# Reading a Porphyromonas Protein Surface, One Mutation at a Time

The target is a DUF5606 domain-containing protein from Porphyromonas, and the patch we want to cover is chemically mixed. Phe26 sits on a loop as an exposed aromatic ring. Near it are greasy strand residues (Ile7, Leu18, Ile45), and around them lie charged ones: Arg21, Arg23 and Arg42 on one side, Asp50, Asp110 and Lys113 on another. A binder has to bury the oily parts without stranding the charges or the exposed backbone groups.

Target sequence: MKLTDVISISGKPGLFKLINRTRAPFTAEDLESGRKQPLFARDNIVSLADISIYTEEGDKPLAEVFEEIKAKYPEIVADEAAIIADKTKLRGWMAEVLPIYDKERVHDSDIKKLVKWYNILRKAGMEAFVVQEDDQTTAQE

The starting design is an 89-residue minibinder. It meets the target with helix 2, helix 3 and the loop at its C-terminal end.

Starting design: NVKELIKAIKKLLKKVKKFLKKAKKKGFPYFYIMMLESILLILANIYGKLKKKEGYNFEELKKEYEYLEEAFKEIEEISKKRPKKNKYI

Predicted complex (target, then binder):
Amino acid sequence: MKLTDVISISGKPGLFKLINRTRAPFTAEDLESGRKQPLFARDNIVSLADISIYTEEGDKPLAEVFEEIKAKYPEIVADEAAIIADKTKLRGWMAEVLPIYDKERVHDSDIKKLVKWYNILRKAGMEAFVVQEDDQTTAQE
Amino acid sequence: NVKELIKAIKKLLKKVKKFLKKAKKKGFPYFYIMMLESILLILANIYGKLKKKEGYNFEELKKEYEYLEEAFKEIEEISKKRPKKNKYI
């Protein structure tokens, strides 16, 4: 499973993976429940590959932010609930994992979504968020 | 009927190919680029099955075509209104 296969659907909590793109209708699976549903273009769908986060150095792709979270939290963020419940802990956690985040443009709800999404993806077995093809070429020759 | 579906698929293939080329140049969101590429692939597969005149269920292929036509129309409408925001809200 690659991050390019993961979507968010507006009005639906959680994350979904694209399945069965070789036949119509396109379908998605809820990463938490395993429930499957058909997809329609009108469902206000966003791939996580299209998402970025505001930083002081410009927009940073979500995949790169997830790699920075993983560097600090190699498995899951076990205290997610405590972090989400307290604005000071939430902002402190964000500053820990992405010190350069744009504090004015990144809202509390965005940070809550970020930590929740990280844990959903790790629980679903995602180990790498950025695919580095250049790192593989010299090893195969 | 099979001949009319073949004709419709060929017309839709041309429309989707042309739109996809423009969408890539304009930097349309990755999700929709991927959907357009999948639509092309599936349409080509349906076309191939219909041309062989065997090993297919016509009503299933017709339903697939109808889904793909509607998906393409919705993507066209989305592109006219505005691209999706590149944010997680």

Structures and outcomes alike are computed: the effects on binding come from a score calculated on the modelled interface, and no experiment has tested them. Each round changes the best design so far, which at first is the starting design.

## Round 1: Y30K/I42E/L68V

Two of these mutations are on helix 2. The binder's Tyr30 rests on target Thr4 and makes a backbone hydrogen bond to Asp50, while Ile42 nestles among Thr22, Arg23 and Phe26. On helix 3, Leu68 touches Ala24.

Incorporating Y30K/I42E/L68V is predicted to reduce affinity, so the starting design stays in place. In the model, Lys30 lies against Ala49 and Asp50 and keeps the backbone bond. Glu42 reaches the backbone of Arg23 and Ala24, and Val68 shifts to Phe26. One plausible cost is placing a charged Glu beside the Phe26 ring, though the three changes can't be separated.

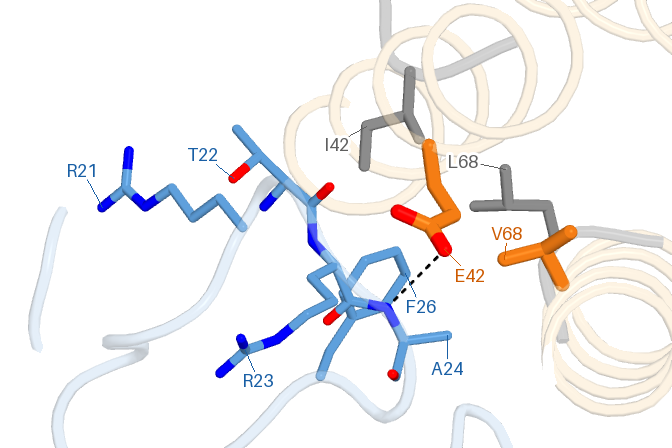
Close-up of I42E and L68V near target residues Arg21, Thr22, Arg23, Ala24 and Phe26, with the old side chains gray, the new ones orange and the target's residues blue. Only one of the repeated predictions is pictured each time, with dashes for its possible hydrogen bonds; some don't hold up in repeat predictions, and the text doesn't count them.

## Round 2: E74Q

Glu74, on helix 3, forms a salt bridge with the target's Arg42 and hydrogen-bonds to the backbone of Ala41 and Arg42. Gln is almost the same size but carries no charge.

We tried E74Q; binding to the target holds steady, per the model, and the starting design is kept. Gln74 retains both hydrogen bonds to the backbone and still lies against Arg42, but the salt bridge is gone. Those surviving hydrogen bonds may be what makes up for the lost charge.

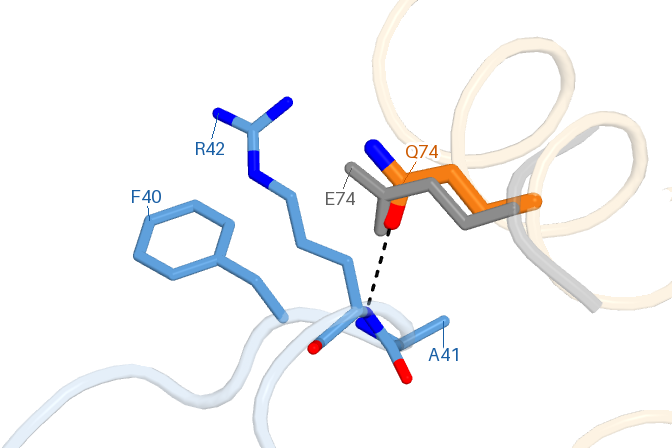
Close-up of E74Q beside target residues Phe40, Ala41 and Arg42.

## Round 3: P29N/F31Y/I75F

Pro29, in the loop before helix 2, only grazes Asp50. Phe31, on helix 2, is buried against the target's Ile7, Leu18 and Ile45, with a backbone hydrogen bond to Asp50. Ile75, on helix 3, has slight contact with Ala41.

Our calculations indicate that P29N/F31Y/I75F is neutral toward complex formation with the target, and nothing carries forward. Asn29 now leans on Asp50 and Phe75 on Ala41. Tyr31 keeps Ile7 and Ile45 but exchanges Leu18 for Ser47. Gains and losses may be cancelling out, and a bundle can't show which is which.

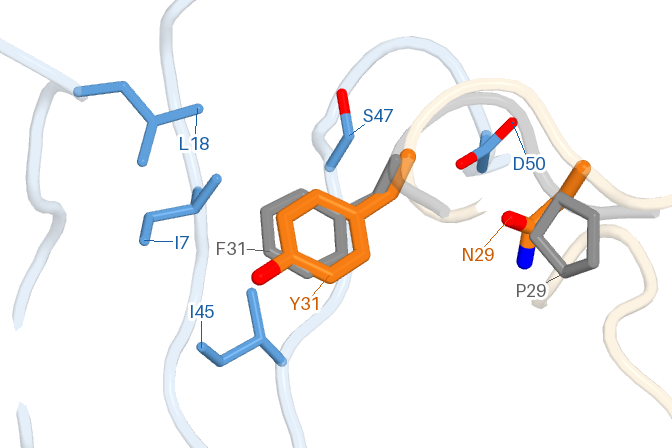
Close-up of F31Y and P29N with target residues Ile7, Leu18, Ile45, Ser47 and Asp50.

## Round 4: F31Y/I42L/N86Q

F31Y returns with different partners. Phe31 has the same greasy neighbors as before, and Ile42 again sits over Thr22, Arg23 and Phe26. Asn86, in the C-terminal loop, has no lasting contact with the target.

Introduce F31Y/I42L/N86Q and what you get is a predicted decline in binding; the starting design remains the best so far. Tyr31 loses Leu18, and Leu42 touches exactly what Ile42 did. Gln86 picks up hydrogen bonds to Ser52 and to the backbone of Asp50. Elsewhere, Glu64 on helix 3 gives up its salt bridge with Arg23. The new polar contacts evidently don't compensate in the model, but the contacts don't single out a culprit.

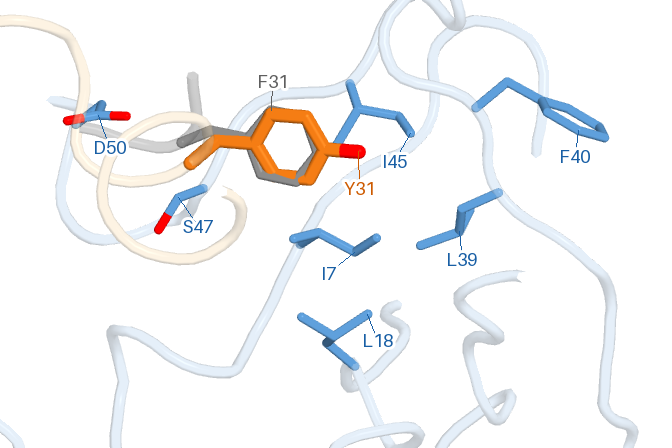
Close-up of F31Y with target residues Ile7, Leu18, Leu39, Phe40, Ile45, Ser47 and Asp50.

## Round 5: Y67R/L68I/N86D

Tyr67, on helix 3, is a busy residue. Its ring lies over the target's Ala24, Pro25, Phe26 and Phe40, and its side chain hydrogen-bonds to the backbone of Phe26 and Leu39. Leu68 beside it touches Ala24, and Asn86 is idle.

Incorporating Y67R/L68I/N86D is predicted not to alter affinity, so the starting design is still the one to beat. Arg67 covers less, keeping only Ala24, but it hydrogen-bonds to that residue's backbone. Ile68 stays on Ala24 and Asp86 remains idle. Tyr32, on helix 2, gains a hydrogen bond to the backbone of Ala41, which may offset some of the lost contact.

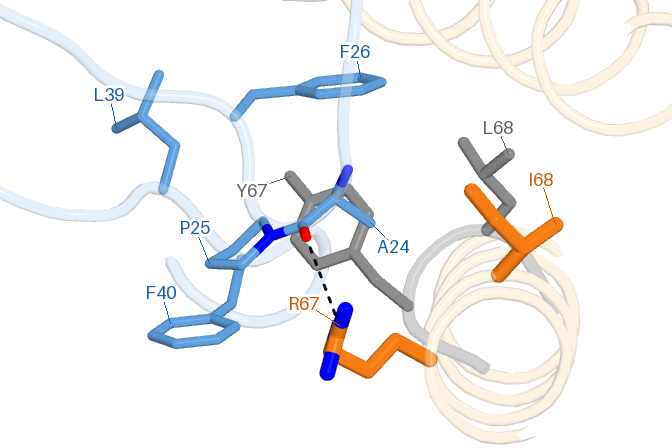
Close-up of Y67R and L68I with target residues Ala24, Pro25, Phe26, Leu39 and Phe40.

## Round 6: M35L/A71V/K85R

Met35, on helix 2, touches the target's Phe26 and Ala41. Ala71, on helix 3, just reaches Ala41. Lys85, in the C-terminal loop, makes no lasting contact.

We tried M35L/A71V/K85R; binding to the target rises by a wide margin, per the model. This becomes the best design so far, and all three mutations carry forward. Leu35 and Val71 now both press on Phe26, and Arg85 comes within slight reach of Asp50. Tyr32 also hydrogen-bonds to the backbone of Ala41. Fuller hydrophobic cover around Phe26 is a reasonable explanation, but the gain belongs to the trio.

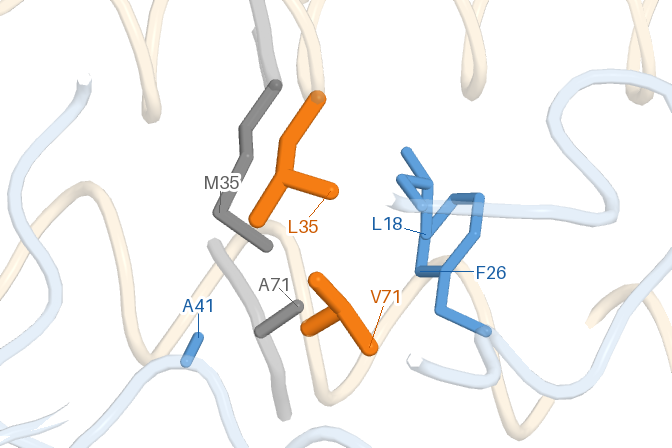
Close-up of M35L and A71V with target residues Leu18, Phe26 and Ala41.

## Round 7: Y67F/L68I/E74S

All three positions are on helix 3. Tyr67 covers Ala24, Pro25 and Phe26 and hydrogen-bonds to the backbone of Phe26. Leu68 now touches Phe26, and Glu74 holds its salt bridge with Arg42.

Our calculations indicate that Y67F/L68I/E74S strongly disfavors complex formation with the target, and the round 6 design stays. Phe67 loses the hydrogen bond and its contact with Phe26. Ile68 touches Ala24 and Phe26, while Ser74 is too short to do more than brush Ala41. The model thus loses two polar anchors at once, which probably matters, though their shares are unknown.

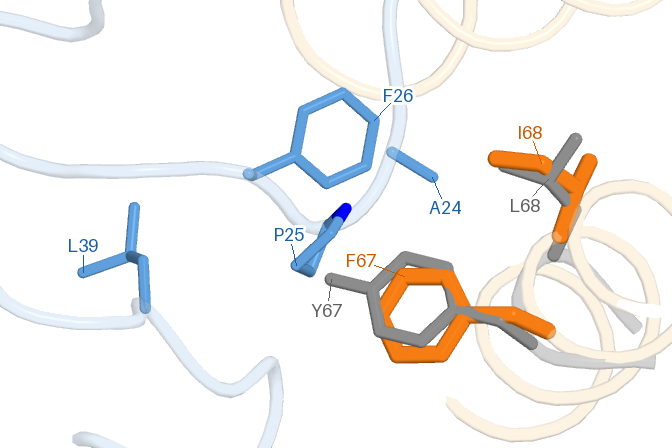
Close-up of Y67F and L68I with target residues Ala24, Pro25, Phe26 and Leu39.

## Round 8: S38M

Ser38, on helix 2, lies against the target's Arg21 and Phe26, and its side chain hydrogen-bonds to the backbone of Arg21. Met is longer and greasy.

Introduce S38M and what you get is no predicted shift in binding, so Ser38 stays. Met38 keeps Arg21 and Phe26 and adds Leu18, but it can't make the hydrogen bond. The likely reading is an even trade of a polar contact for a hydrophobic one.

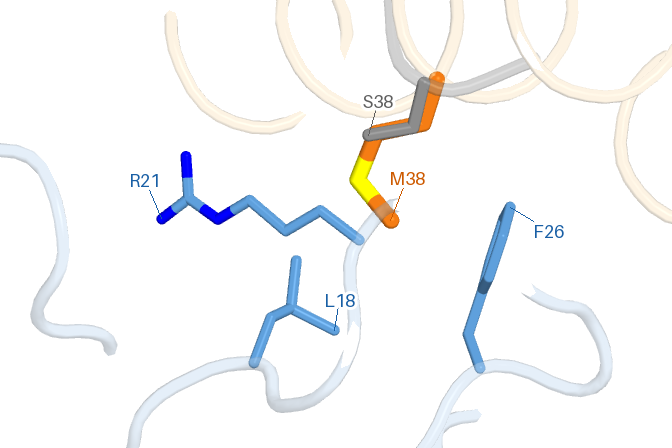
Close-up of S38M with target residues Leu18, Arg21 and Phe26.

## Round 9: I89L

Ile89 is the binder's last residue. In the best design so far it sits among the target's Ile53, Asp110, Lys113, Leu114 and Trp117, with backbone hydrogen bonds to Ser52 and Lys113.

Incorporating I89L is predicted to boost affinity, and the mutation carries forward. Leu89 adds Ile51 to its neighbors and keeps Ile53, Leu114, Trp117 and the Ser52 bond, though it gives up Lys113. Leu and Ile are equally greasy, so the difference is probably one of shape.

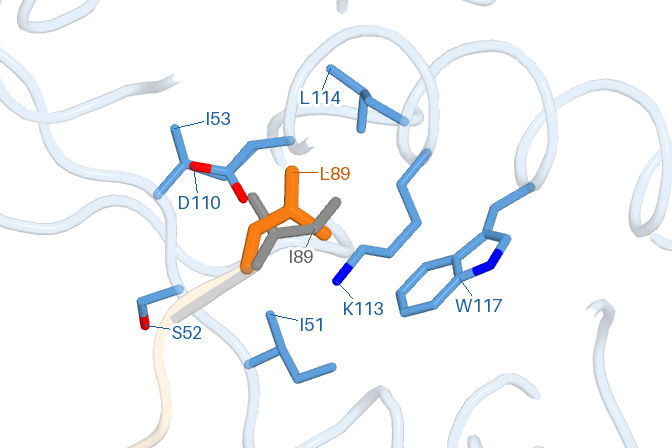
Close-up of I89L with target residues Ile51, Ser52, Ile53, Asp110, Lys113, Leu114 and Trp117.

## Round 10: N45R

Asn45, on helix 2, has no lasting contact with the target, so this mutation tests whether a long, charged side chain can find one.

We tried N45R; binding to the target drops, per the model, and Asn45 is retained. Arg45 does reach the backbone of Thr22 with a hydrogen bond, but it also ends up near the target's Arg23. Two positive charges in close quarters repel, which may outweigh the new bond.

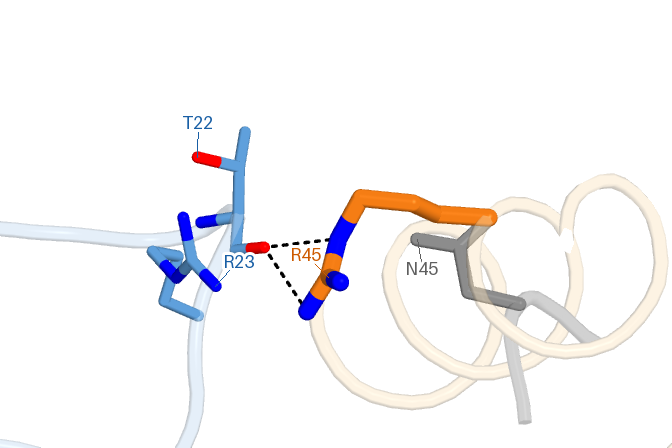
Close-up of N45R with target residues Thr22 and Arg23.

## Round 11: F31W

Phe31 now sits against the target's Ile7, Leu39 and Ile45. Trp is also aromatic, but bulkier.

Our calculations indicate that F31W strongly disfavors complex formation with the target, so Phe31 stays. Trp31 touches the same three residues. The losses appear nearby: Tyr32 no longer contacts Ala41, and Ser38 drops its hydrogen bond to the backbone of Arg21. The larger side chain may be disturbing its neighbors.

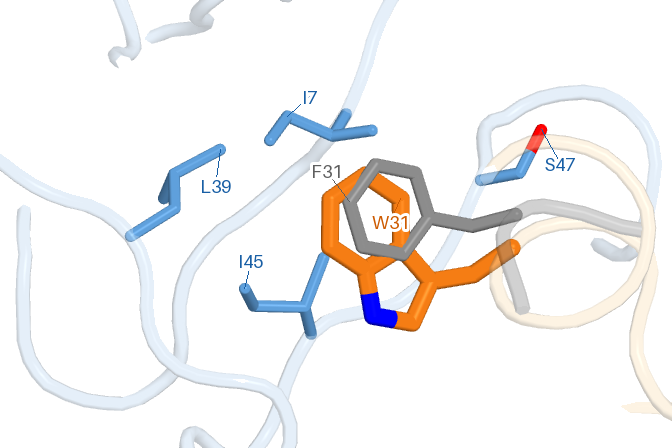
Close-up of F31W with target residues Ile7, Leu39, Ile45 and Ser47.

## Round 12: Y32F

Tyr32, on helix 2, hydrogen-bonds through its side chain to the backbone of the target's Ala41 and Asp43, and lies against Ala41. Phe is the same ring without the hydroxyl.

Introduce Y32F and what you get is a large predicted decline in binding, leaving the round 9 design in front. Phe32 has only slight contact with Ala41, and both hydrogen bonds are gone. Losing the hydroxyl is the likely cause.

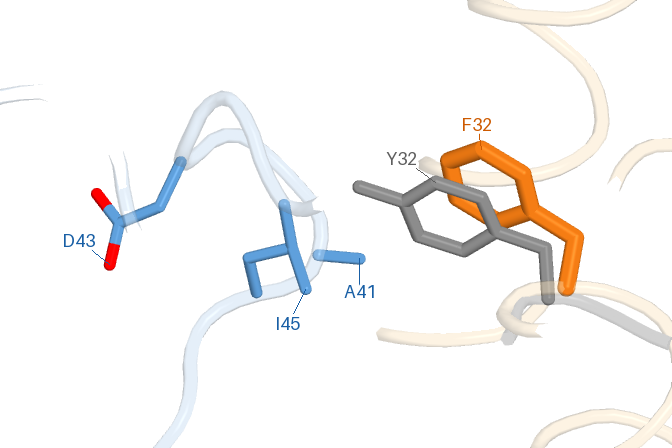
Close-up of Y32F with target residues Ala41, Asp43 and Ile45.

## Round 13: I75V

Ile75, on helix 3, makes only slight contact with the target's Ala41. Val is one carbon smaller.

Incorporating I75V is predicted to reduce affinity, and Ile75 is kept. Val75 has the same faint contact. Glu74 next door no longer lies against Arg42, though its salt bridge persists. The contacts don't really explain the drop.

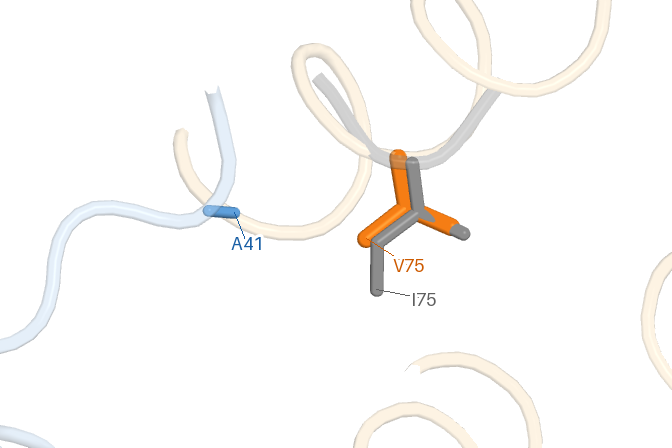
Close-up of I75V with target residue Ala41.

## Round 14: P29K/Y67F/E74V

Pro29 grazes Asp50, Tyr67 covers Ala24, Pro25 and Phe26 with its hydrogen bond to the backbone of Phe26, and Glu74 pairs with Arg42.

We tried P29K/Y67F/E74V; binding to the target drops sharply, per the model, and the best design so far is unchanged. Lys29 settles against Asp50, Phe67 keeps its three neighbors without the hydrogen bond, and Val74 touches Ala41 and Arg42 without a salt bridge. Tyr32 also loses its hold on Ala41. Missing polar contacts again look like the likely problem, shared among the changes in unknown proportion.

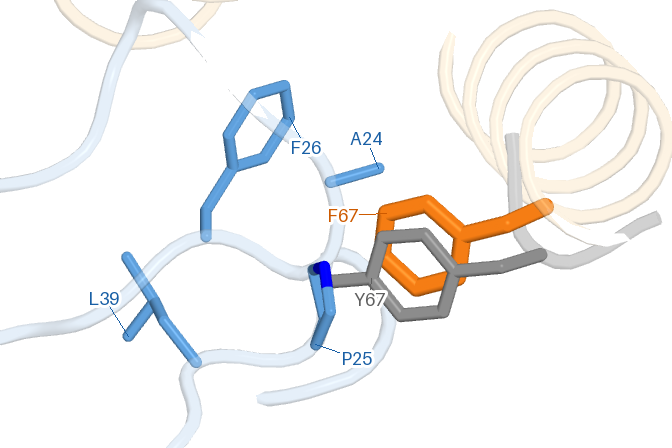
Close-up of Y67F with target residues Ala24, Pro25, Phe26 and Leu39.

## Round 15: L35Q

Leu35, which arrived in round 6, lies against the target's Phe26. Gln is of similar length but polar.

Our calculations indicate that L35Q strongly disfavors complex formation with the target, so Leu35 stays. Gln35 hardly meets Phe26, Leu68 loses that ring too, and Tyr32 lets go of Ala41. A polar side chain is probably a poor match for this greasy spot.

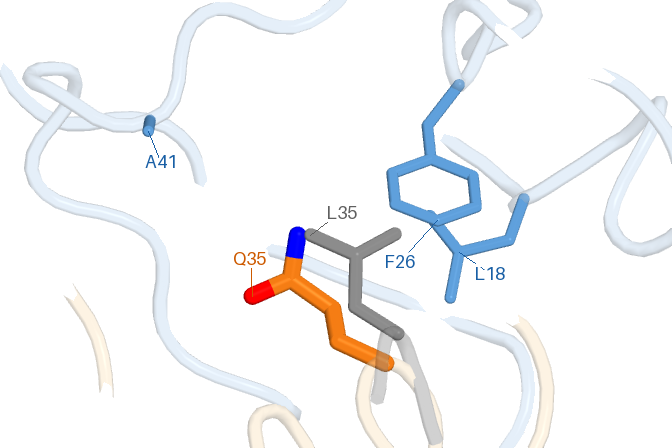
Close-up of L35Q with target residues Leu18, Phe26 and Ala41.

## Round 16: I42Q/E64Y/I75R

Ile42 fills its place over Thr22, Arg23 and Phe26. Glu64, on helix 3, has slight contact with Ala24, and Ile75 has slight contact with Ala41.

Introduce I42Q/E64Y/I75R and what you get is a large predicted decline in binding; none of the three is kept. The model doesn't settle on a trustworthy placement for this complex, so there are no new contacts to interpret. Swapping two greasy residues for polar or charged ones may contribute, but that is as far as the evidence goes.

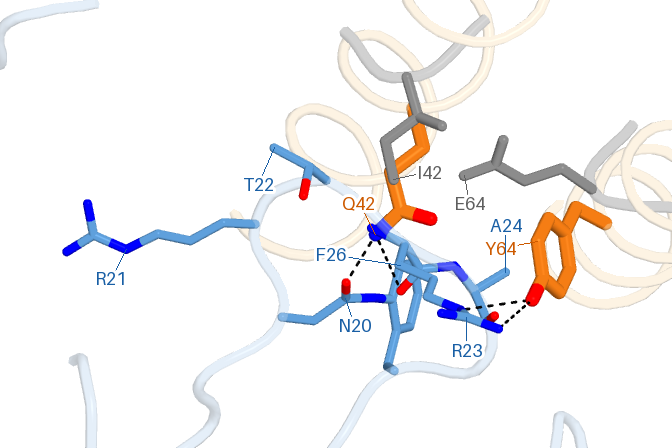
Close-up of I42Q and E64Y with target residues Asn20, Arg21, Thr22, Arg23, Ala24 and Phe26.

## Round 17: Y30T

In the best design so far, Tyr30, at the start of helix 2, offers the target little beyond its backbone hydrogen bond to Asp50. Thr is much smaller and has a hydroxyl of its own.

Incorporating Y30T is predicted to boost affinity, and it joins the best design so far. Thr30 keeps the backbone bond, adds a side-chain hydrogen bond to Asp50 and rests on Ser47. That extra polar contact is a plausible source of the gain.

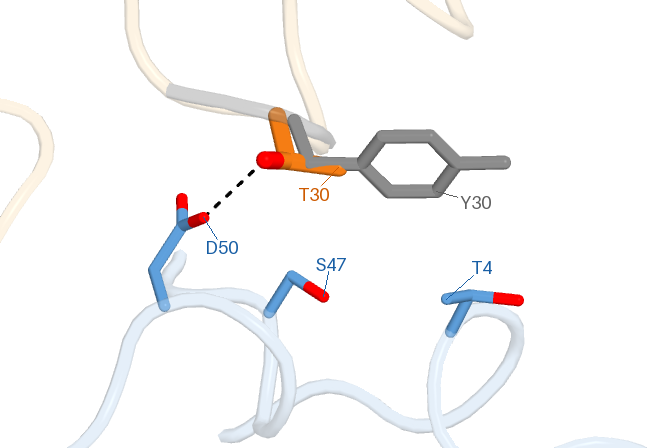
Close-up of Y30T with target residues Thr4, Ser47 and Asp50.

## Round 18: T30K/I42W/L89Y

Thr30 holds Asp50 and Ser47, Ile42 covers Thr22, Arg23 and Phe26, and Leu89 sits among Ile51, Ile53, Asp110, Lys113, Leu114 and Trp117.

We tried T30K/I42W/L89Y; binding to the target drops, per the model, and the round 17 design stands. Lys30 gains a salt bridge with Asp50, and Trp42 adds Ala24. Tyr89 loses Leu114 but gains a backbone hydrogen bond to Tyr54. Meanwhile, Tyr32 loses its bond to the backbone of Asp43, and Ser38 its bond to Arg21. Larger side chains may be disturbing the fit, but the bundle hides which one matters.

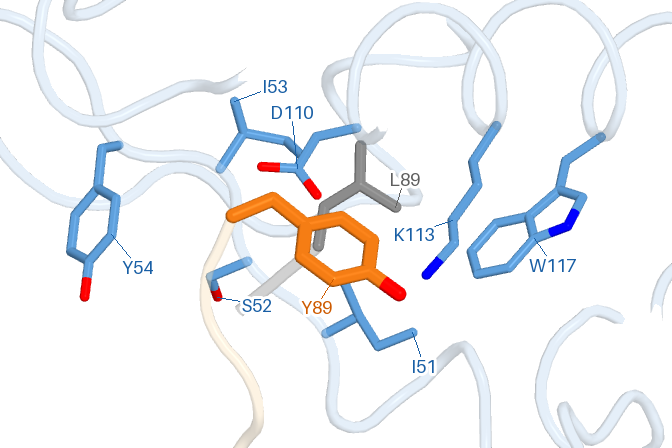
Close-up of L89Y with target residues Ile51, Ser52, Ile53, Tyr54, Asp110, Lys113 and Trp117.

## The design that comes out ahead

The overall best is the round 17 design, which differs from the start by Y30T, M35L, A71V, K85R and I89L. It is predicted to bind far better than the starting design.

Final design: NVKELIKAIKKLLKKVKKFLKKAKKKGFPTFYIMLLESILLILANIYGKLKKKEGYNFEELKKEYEYLEEVFKEIEEISKKRPKRNKYL

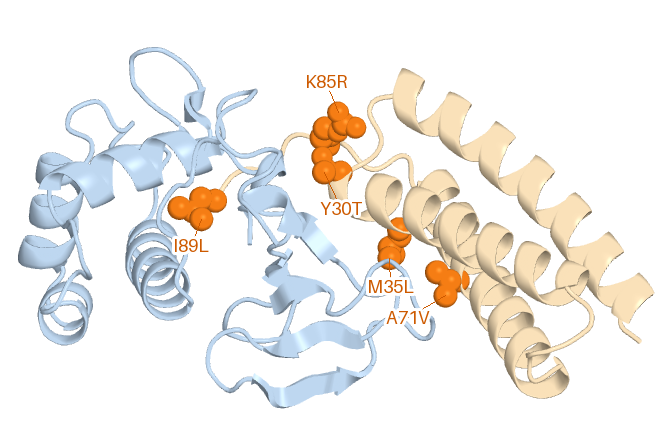
The whole final complex, with the target in pale blue, the binder in pale orange and the side chains that differ from the start as orange spheres.

## What this target wants from a binder

The predictions favor a greasy cradle around the target's Phe26. Position 35 is the clearest case: Leu belongs to the most improved bundle, and Gln alone is sharply worse. Val71 came in with that same bundle, so its own share is unknown. Ile42 outlasted Glu, Leu, Gln and Trp, but always in mixed company, so keeping it is sensible rather than proven.

Position 31 favors Phe against Ile7, Leu39 and Ile45. Trp alone is much worse, while Tyr, tested only in bundles, came out neutral once and worse once.

Polar anchors matter just as much. Tyr32 needs its hydroxyl to reach the backbone of Ala41 and Asp43. Tyr67 probably benefits from its own: both bundles with Phe there fell sharply, while one with Arg, which keeps a hydrogen bond, was neutral in the starting design. At position 74, Gln alone was neutral there too, and the shorter Ser and the greasy Val appeared only in bundles that fared far worse. A side chain that can hydrogen-bond near Arg42 is the cautious choice.

At the edges, small and well-shaped is favored. Thr at position 30 suits Asp50, whereas Lys appeared only in weaker bundles, even when it formed a salt bridge. Leu at position 89 suits the pocket lined by Ile51, Ile53, Leu114 and Trp117. Position 38 tolerates either Ser or Met.

What to avoid, on these predictions, is a polar side chain facing Phe26 from position 35, extra positive charge near Arg23, extra bulk at position 31, and any change that costs Tyr32 its hydrogen bonds.